The target was a NIF system FeS cluster assembly NifU N-terminal domain-containing protein from an Acidobacteriota bacterium.

Target sequence: MNQYSETFLDHYRRPRNLGDLVDSDAVAIVHNEICGDVLRVAIAVEPDTEAERRRIIAIRFKAYGCAATIAVASVISEMVVGTRVADIDRIDDDDVVAALDGLPAGRIHAVVLGRAALREAIAQLS

Starting minibinder: PDTRFAREILKFILAGLSDDEHVPAVGSISKKELEVILKVYEENKDNPKIQKKLDKIIKAAQQ

A model of the two together, with the target as the first chain:
Amino acid sequence: MNQYSETFLDHYRRPRNLGDLVDSDAVAIVHNEICGDVLRVAIAVEPDTEAERRRIIAIRFKAYGCAATIAVASVISEMVVGTRVADIDRIDDDDVVAALDGLPAGRIHAVVLGRAALREAIAQLS
Amino acid sequence: PDTRFAREILKFILAGLSDDEHVPAVGSISKKELEVILKVYEENKDNPKIQKKLDKIIKAAQQ
Repeated sequence: MNQYSETFLDHYRRPRNLGDLVDSDAVAIVHNEICGDVLRVAIAVEPDTEAERRRIIAIRFKAYGCAATIAVASVISEMVVGTRVADIDRIDDDDVVAALDGLPAGRIHAVVLGRAALREAIAQLS
Repeated sequence: PDTRFAREILKFILAGLSDDEHVPAVGSISKKELEVILKVYEENKDNPKIQKKLDKIIKAAQQ
């Protein structure tokens, strides 16, 4: 844990938006086959006739994985509330790492997984 | 679909691909998901590595 910032440790120890989401609009489950990390993301969006214009109004996650997977999911969940689904890719890997005040290079796979979960959930919106 | 999260975790645990340092962050799990986990727990009662990982998940889900 010495390799991690206080911001990282806060998100790991007190993950935001942990759990289930009642009346979610989409749920994605992704995994990293190399290390066996599993991440589940549920989102709700405000109504709009076009799915891509909808804003994320709530997000919840569950995970089984390393500390980085949990901390990353927590910080991504905070970053995306209020964001349009079409704008999600404007949040890149460096933005997530900066929001955690750094992340060891060997842990970037957690950021890739967290962003993949979000993309997969958005892809399921009808 | 209600049990897919649990089944993905169990797949990696049973294949020996999950790290001993893996932690659950679950809040709660559904009754159906708990039933799936407990069934695998009983089927593997003679495997202490699997039992230890499943114990962590069960404990986290009950908090």

Every structure and binding effect that follows was computed rather than measured.

## Round 1: position 18

We began with Ser18Gly, in a binder loop where the serine lay against the target's Tyr64. With this edit, the binder was predicted to hold the target less firmly, so the starting design remained the running best.

Gly18 formed a backbone hydrogen bond with the target's Cys35 but left Tyr64, and the binder's Val23 lost touch with the target's Ile70. The new bond apparently could not repay the lost packing.

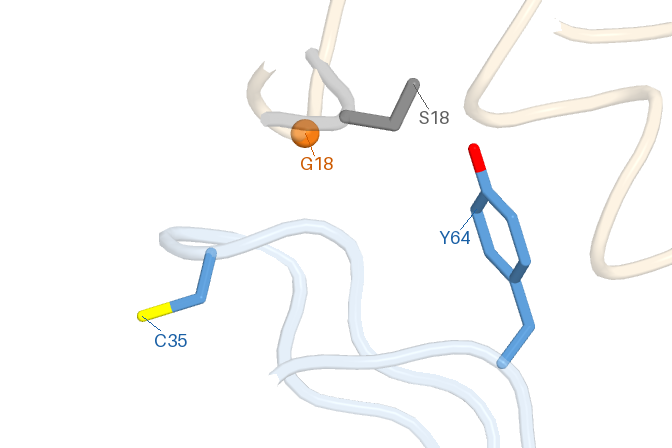
Ser18Gly beside the target's Cys35 and Tyr64, with the old side chain in gray, the new residue in orange and target residues in blue. These views use one predicted model apiece and draw its polar contacts as dashes; a bond that most other predictions lack is treated as absent in the text.

## Round 2: position 22

Next came His22Pro. This loop histidine hydrogen-bonded to the target's Asp37 and the backbone of Cys35, and rested against Asp37, Tyr64 and Gly65. Predicted binding went down sharply, and the edit was dropped.

Proline still reached Tyr64 and Gly65, but it has no hydrogen to donate. Losing the histidine's polar bonds was the likely cost.

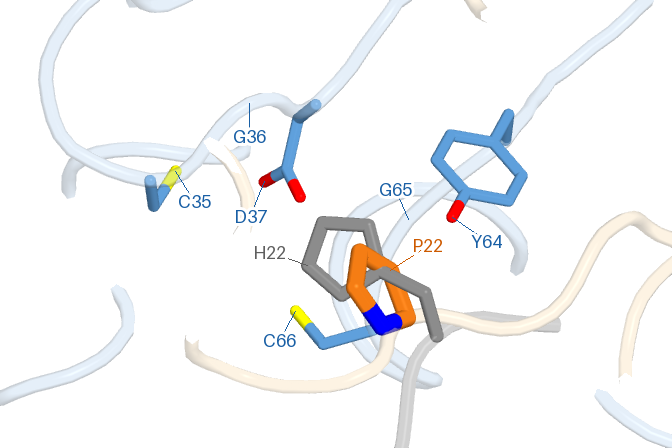
His22Pro with the target's Cys35, Asp37, Tyr64 and Gly65.

## Round 3: positions 4, 22 and 27

This round combined Arg4Leu, His22Met and Gly27Trp. Arg4, in the first helix, leaned on the target's Ile29, His22 made the bonds we just saw, and Gly27, in a loop, grazed the target's Leu18. Applied to the running best, the trio strongly disfavored binding in the model and was discarded.

Leu4 kept Ile29, Trp27 settled against Leu18, and Met22 lay along Gly36, Asp37, Tyr64 and Gly65. The histidine's hydrogen bonds were again missing, a plausible cause, though we could not separate the three edits.

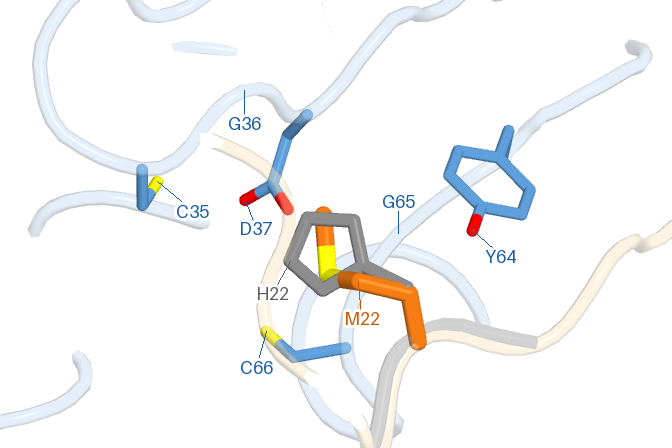
His22Met with the target's Gly36, Asp37, Tyr64 and Gly65.

## Round 4: position 12

Phe12Tyr changed a first-helix ring that covered the target's His31, Glu33, Gly36 and Val38. If tested, it was expected to come out about level with the running best, so phenylalanine stayed.

Tyrosine kept those neighbors and added a hydrogen bond to His31. Such a bond may gain little when its partners must give up water to form it.

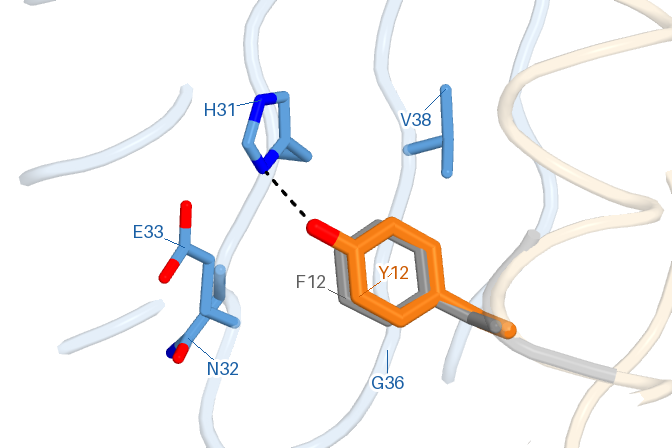
Phe12Tyr with the target's His31, Glu33, Gly36 and Val38.

## Round 5: positions 4, 5 and 21

Here the edits were Arg4His, Phe5Met and Glu21Tyr. Arg4 touched the target's Ile29, its helix neighbor Phe5 nestled among Val38, Arg40, Lys62 and Ala63, and the loop residue Glu21 only brushed Gly65. With these edits, the modelled binder held the target far less firmly, and none was kept.

The variant could not be placed reliably on the target, so we had no new contacts to read. Removing the well-surrounded Phe5 ring was one suspect, but an unproven one.

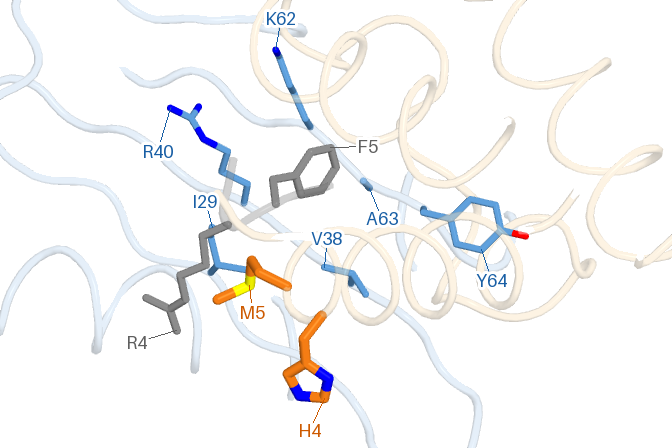
Phe5Met and Arg4His laid onto the earlier design's pose, near the target's Ile29, Val38, Arg40 and Lys62.

## Round 6: positions 5, 25 and 29

Then came Phe5Tyr, Ala25Met and Ile29Phe. Phe5 occupied the site just described. Ala25, on the binder's strand, paired backbones with the target's Ala63 and touched Ile70, while the binder's Ile29, in a loop, skimmed Lys62. Computed binding fell steeply, and the running best stood.

Tyr5 kept its neighbors and hydrogen-bonded to the backbone of Ala63, as did the binder's Val26. Met25 preserved the alanine's contacts, and Phe29 found no lasting partner. These contacts did not explain the loss.

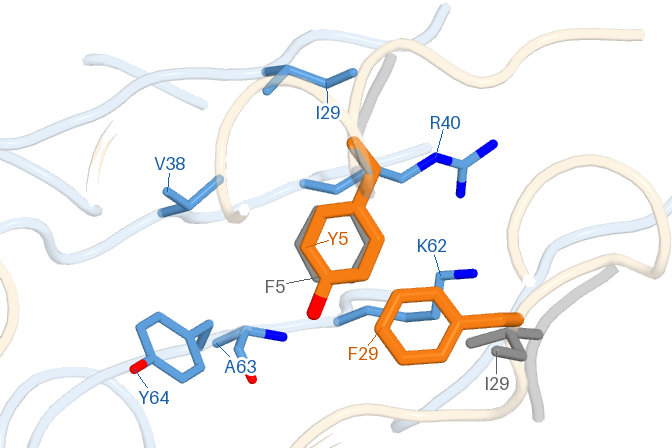
Phe5Tyr and Ile29Phe near the target's Val38, Arg40, Lys62 and Ala63.

## Round 7: position 17

Leu17Lys altered a loop residue that hovered near the target's Glu33, Ile34, Cys35 and Gly36, hardly touching them. Applied to the running best, it favored predicted binding and was carried forward.

Lys17 formed a salt bridge with Glu33. A long, positive side chain probably suited this acidic spot better than a greasy one with little to bury itself against.

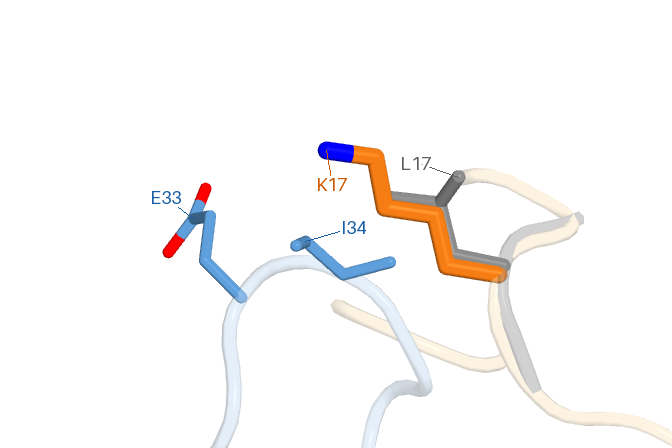
Leu17Lys with the target's Glu33 and Ile34.

## Round 8: position 53

Lys53Leu lay in the third helix, where the lysine made only glancing contact with the target's Tyr64. If tested, this variant was expected to finish ahead of the running best, and it took over that role, carrying Lys17 and Leu53.

Leucine was just as marginal against Tyr64, so the contacts gave no explanation. It may have steadied the binder's own fold.

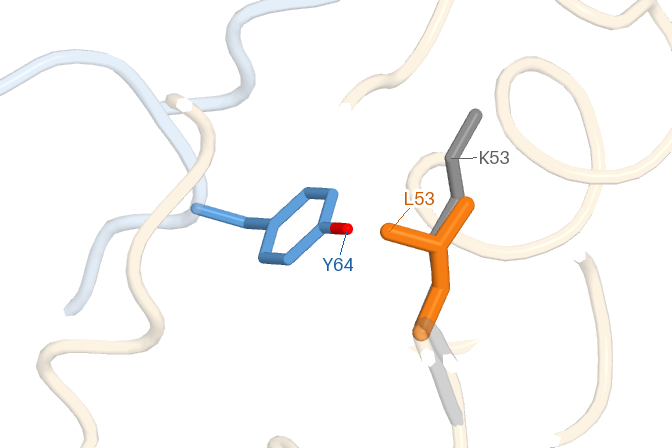
Lys53Leu with the target's Tyr64.

## Round 9: position 12

Phe12Met replaced the ring over the target's His31, Glu33, Gly36 and Val38. With this edit, the binder was predicted to hold the target about as firmly, and the running best was unchanged.

Met12 reached only His31 and Gly36. Meanwhile the binder's Glu8 packed against the target's Ile29 and His31, and its Glu21 formed a salt bridge with the target's Arg107. Those gains may have offset the smaller footprint. Evidently this position did not need a ring.

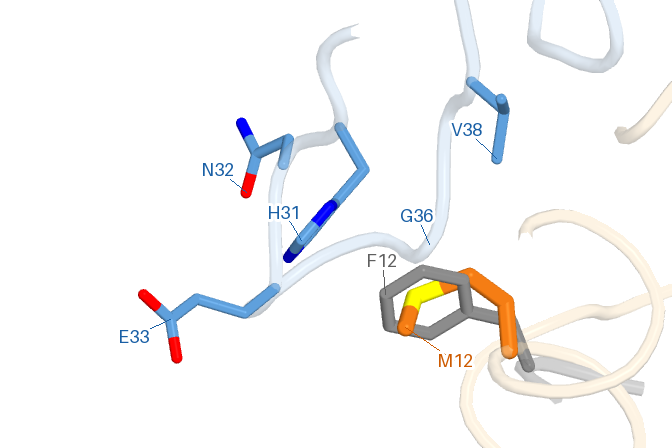
Phe12Met with the target's His31, Glu33, Gly36 and Val38.

## Round 10: position 23

Val23Ala shortened a strand residue that paired backbones with the target's Gly65 and pressed its side chain against Ile70. Predicted binding dropped a long way, so valine stayed.

Alanine kept the backbone bond but fell short of Ile70. Salt bridges appeared from the binder's Glu21 and Glu33 to the target's Arg107 and Lys62, respectively, without rescuing it. The valine's hydrophobic contact seemed to matter more.

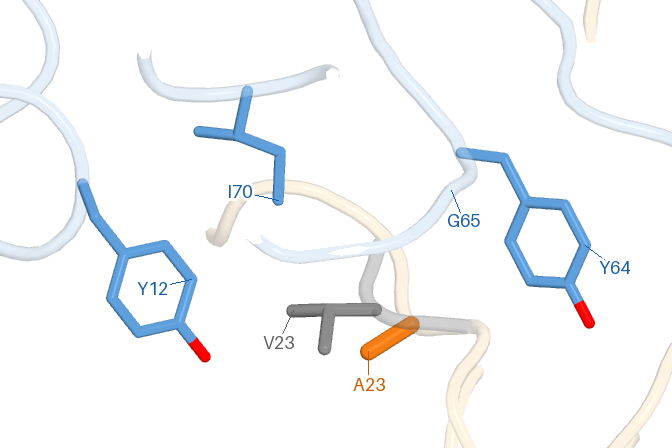
Val23Ala with the target's Tyr12, Tyr64, Gly65 and Ile70.

## Round 11: position 5

Now Phe5Tyr appeared alone, amid the target's Val38, Arg40, Lys62 and Ala63. Applied to the running best, it heavily disfavored computed binding and was set aside.

Tyrosine again kept those neighbors and bonded to the backbone of Ala63. Perhaps the site was too snug for an added hydroxyl, or burying it cost more than the bond returned. This edit alone could have accounted for the loss in round 6.

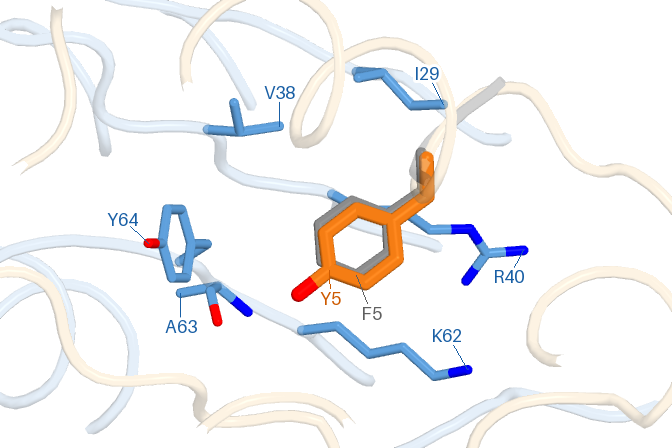
Phe5Tyr with the target's Val38, Arg40, Lys62 and Ala63.

## Round 12: position 5

Phe5Trp put a double ring in place of the same phenylalanine, between the target's Val38, Arg40, Lys62 and Ala63. If tested, it was expected to land far behind the running best, and it was not kept.

Tryptophan traded Val38 for the target's Ile29, and the binder's Glu33 formed a salt bridge with Lys62. Together with tyrosine, this suggested a site closely fitted to phenylalanine.

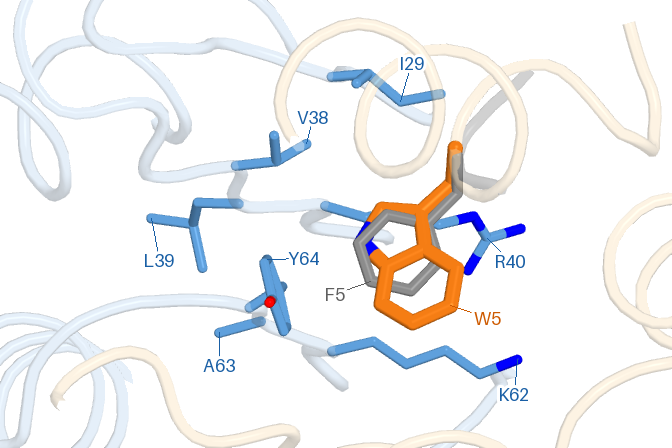
Phe5Trp with the target's Ile29, Val38, Arg40, Lys62 and Ala63.

## Round 13: positions 11, 19 and 24

This round joined Lys11Gln, Asp19Ile and Pro24Gln. Lys11, in the first helix, brushed the target's His31. Asp19, in a loop, brushed Tyr64, while Pro24, on the strand, sat firmly against it. With these edits, the modelled binder held the target much less firmly, and all were dropped.

Gln11 and Ile19 had no stable partners, and Gln24 merely skirted Ala63 and Tyr64. The binder's Ser18 gained a hydrogen bond to Tyr64, and its Glu33 a salt bridge to Lys62. Losing the proline's packing was a likely contributor, though it was never tested alone.

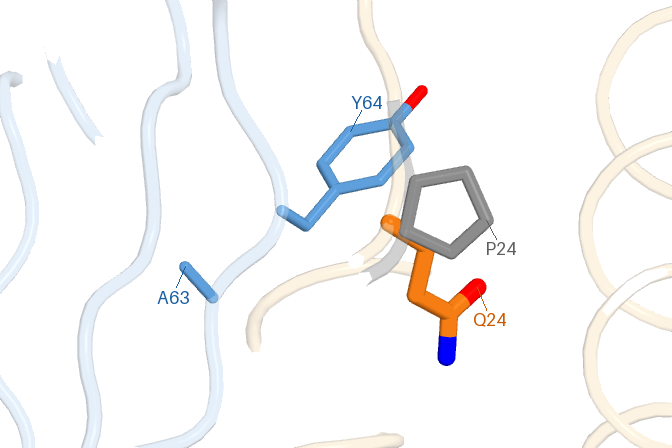
Pro24Gln with the target's Ala63 and Tyr64.

## Round 14: position 22

His22Phe swapped rings where the histidine bonded to the target's Cys35 backbone and Asp37 and lay against Tyr64 and Gly65. Predicted binding went down, and histidine stayed.

Phenylalanine spread across Cys35, Gly36, Asp37, Tyr64, Gly65 and Cys66 but made no hydrogen bonds. The binder's Glu8 gained the target's Ile29, while its Ser18 lost Tyr64. As with proline and methionine, packing seemed no substitute for the polar bonds.

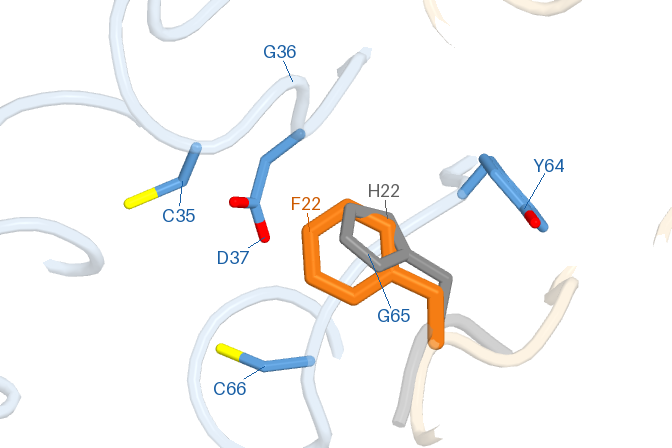
His22Phe with the target's Cys35, Asp37, Tyr64, Gly65 and Cys66.

## Round 15: position 25

Ala25Trp enlarged the strand residue that paired with the target's Ala63 and touched Ile70. Applied to the running best, it strongly disfavored binding in the model and was discarded.

Trp25 lost both interactions and only grazed Lys62, Ala63 and Tyr64, while the binder's Pro24 came off Tyr64. The binder's Phe5, Val23 and Ser28 found new partners in the target's Ile29, Tyr12 and Asp20, respectively. The bulky ring probably pushed the strand out of place, whereas the flexible methionine of round 6 had preserved the pairing.

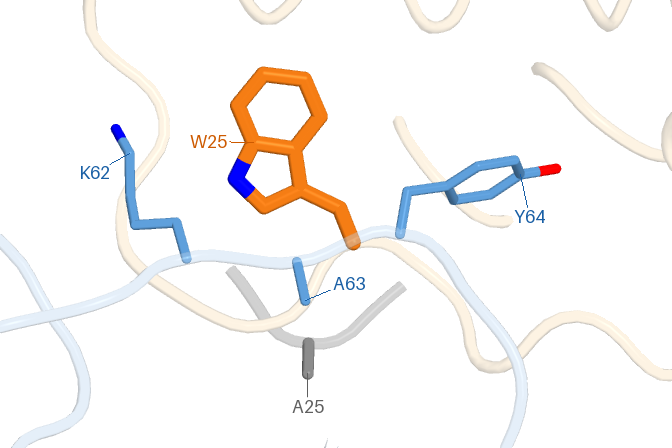
Ala25Trp with the target's Lys62, Ala63 and Tyr64, the old binder laid onto the new pose.

## Round 16: positions 8, 12 and 26

The edits were Glu8Gln, Phe12Met and Val26Ile. Glu8, in the first helix, hydrogen-bonded to the target's His31 and touched Val38. Phe12 covered His31, Glu33, Gly36 and Val38, and Val26, in a loop, lightly met Leu18, Gly19, Lys62 and Ala63. If tested, the combination was expected to come out ahead, and it became the running best.

Gln8 gave up the hydrogen bond and packed against the target's Ile29, His31 and Val38. Met12 touched His31 and Gly36, and Ile26 kept the valine's faint contacts. Phe12Met alone had been neutral, so the gain presumably involved the other edits or their interplay.

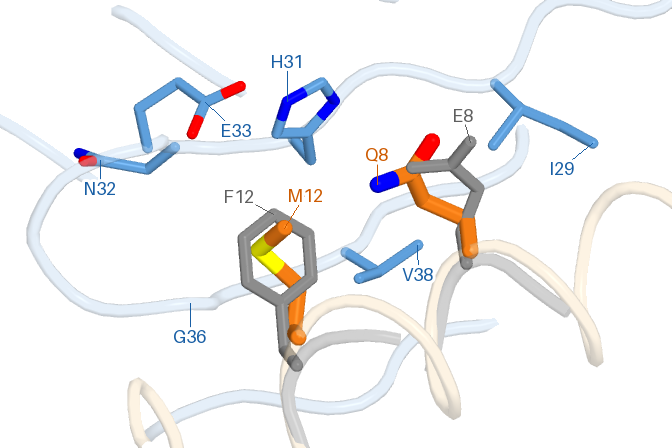
Phe12Met and Glu8Gln with the target's Ile29, His31, Gly36 and Val38.

## What the predictions favored

The overall best carried Glu8Gln, Phe12Met, Leu17Lys, Val26Ile and Lys53Leu. Its interface was modelled confidently, and its predicted binding was far better than the start's.

Final sequence: PDTRFARQILKMILAGKSDDEHVPAIGSISKKELEVILKVYEENKDNPKIQKLLDKIIKAAQQ

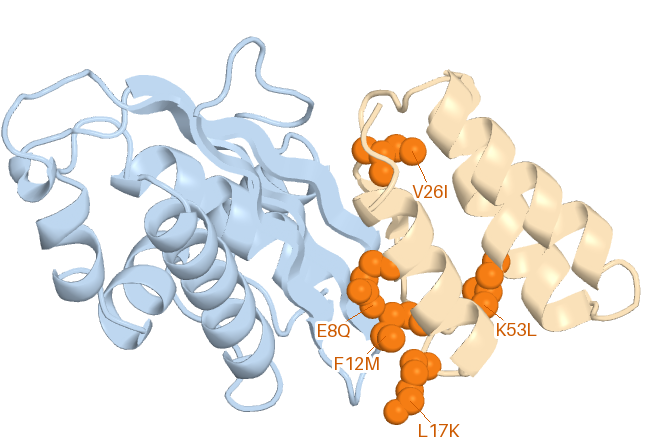
The final complex, with the target in pale blue, the binder in pale orange and side chains that differ from the start as orange spheres.

The predictions favored a binder strand paired with the target's Ala63 and Gly65, with Val23 and a small Ala25 against Ile70. The target's Tyr64 gathered the binder's Ile9, Ile13, Ser18, His22, Pro24 and Ile57, although the isoleucines went untested.

They also favored phenylalanine at binder position 5, against the target's Val38, Arg40, Lys62 and Ala63, and histidine at 22, bonded to Cys35 and Asp37. Lysine at 17 suited the target's Glu33, which it met through the backbone in the final model. Position 12 accepted phenylalanine, tyrosine or methionine, and leucine at 53 helped for reasons that remained unclear.

What they disfavored was a larger or more polar ring at 5, a nonpolar residue at 22, trimming the side chain at 18 or 23, and tryptophan at 25. New contacts elsewhere did not make up for those changes.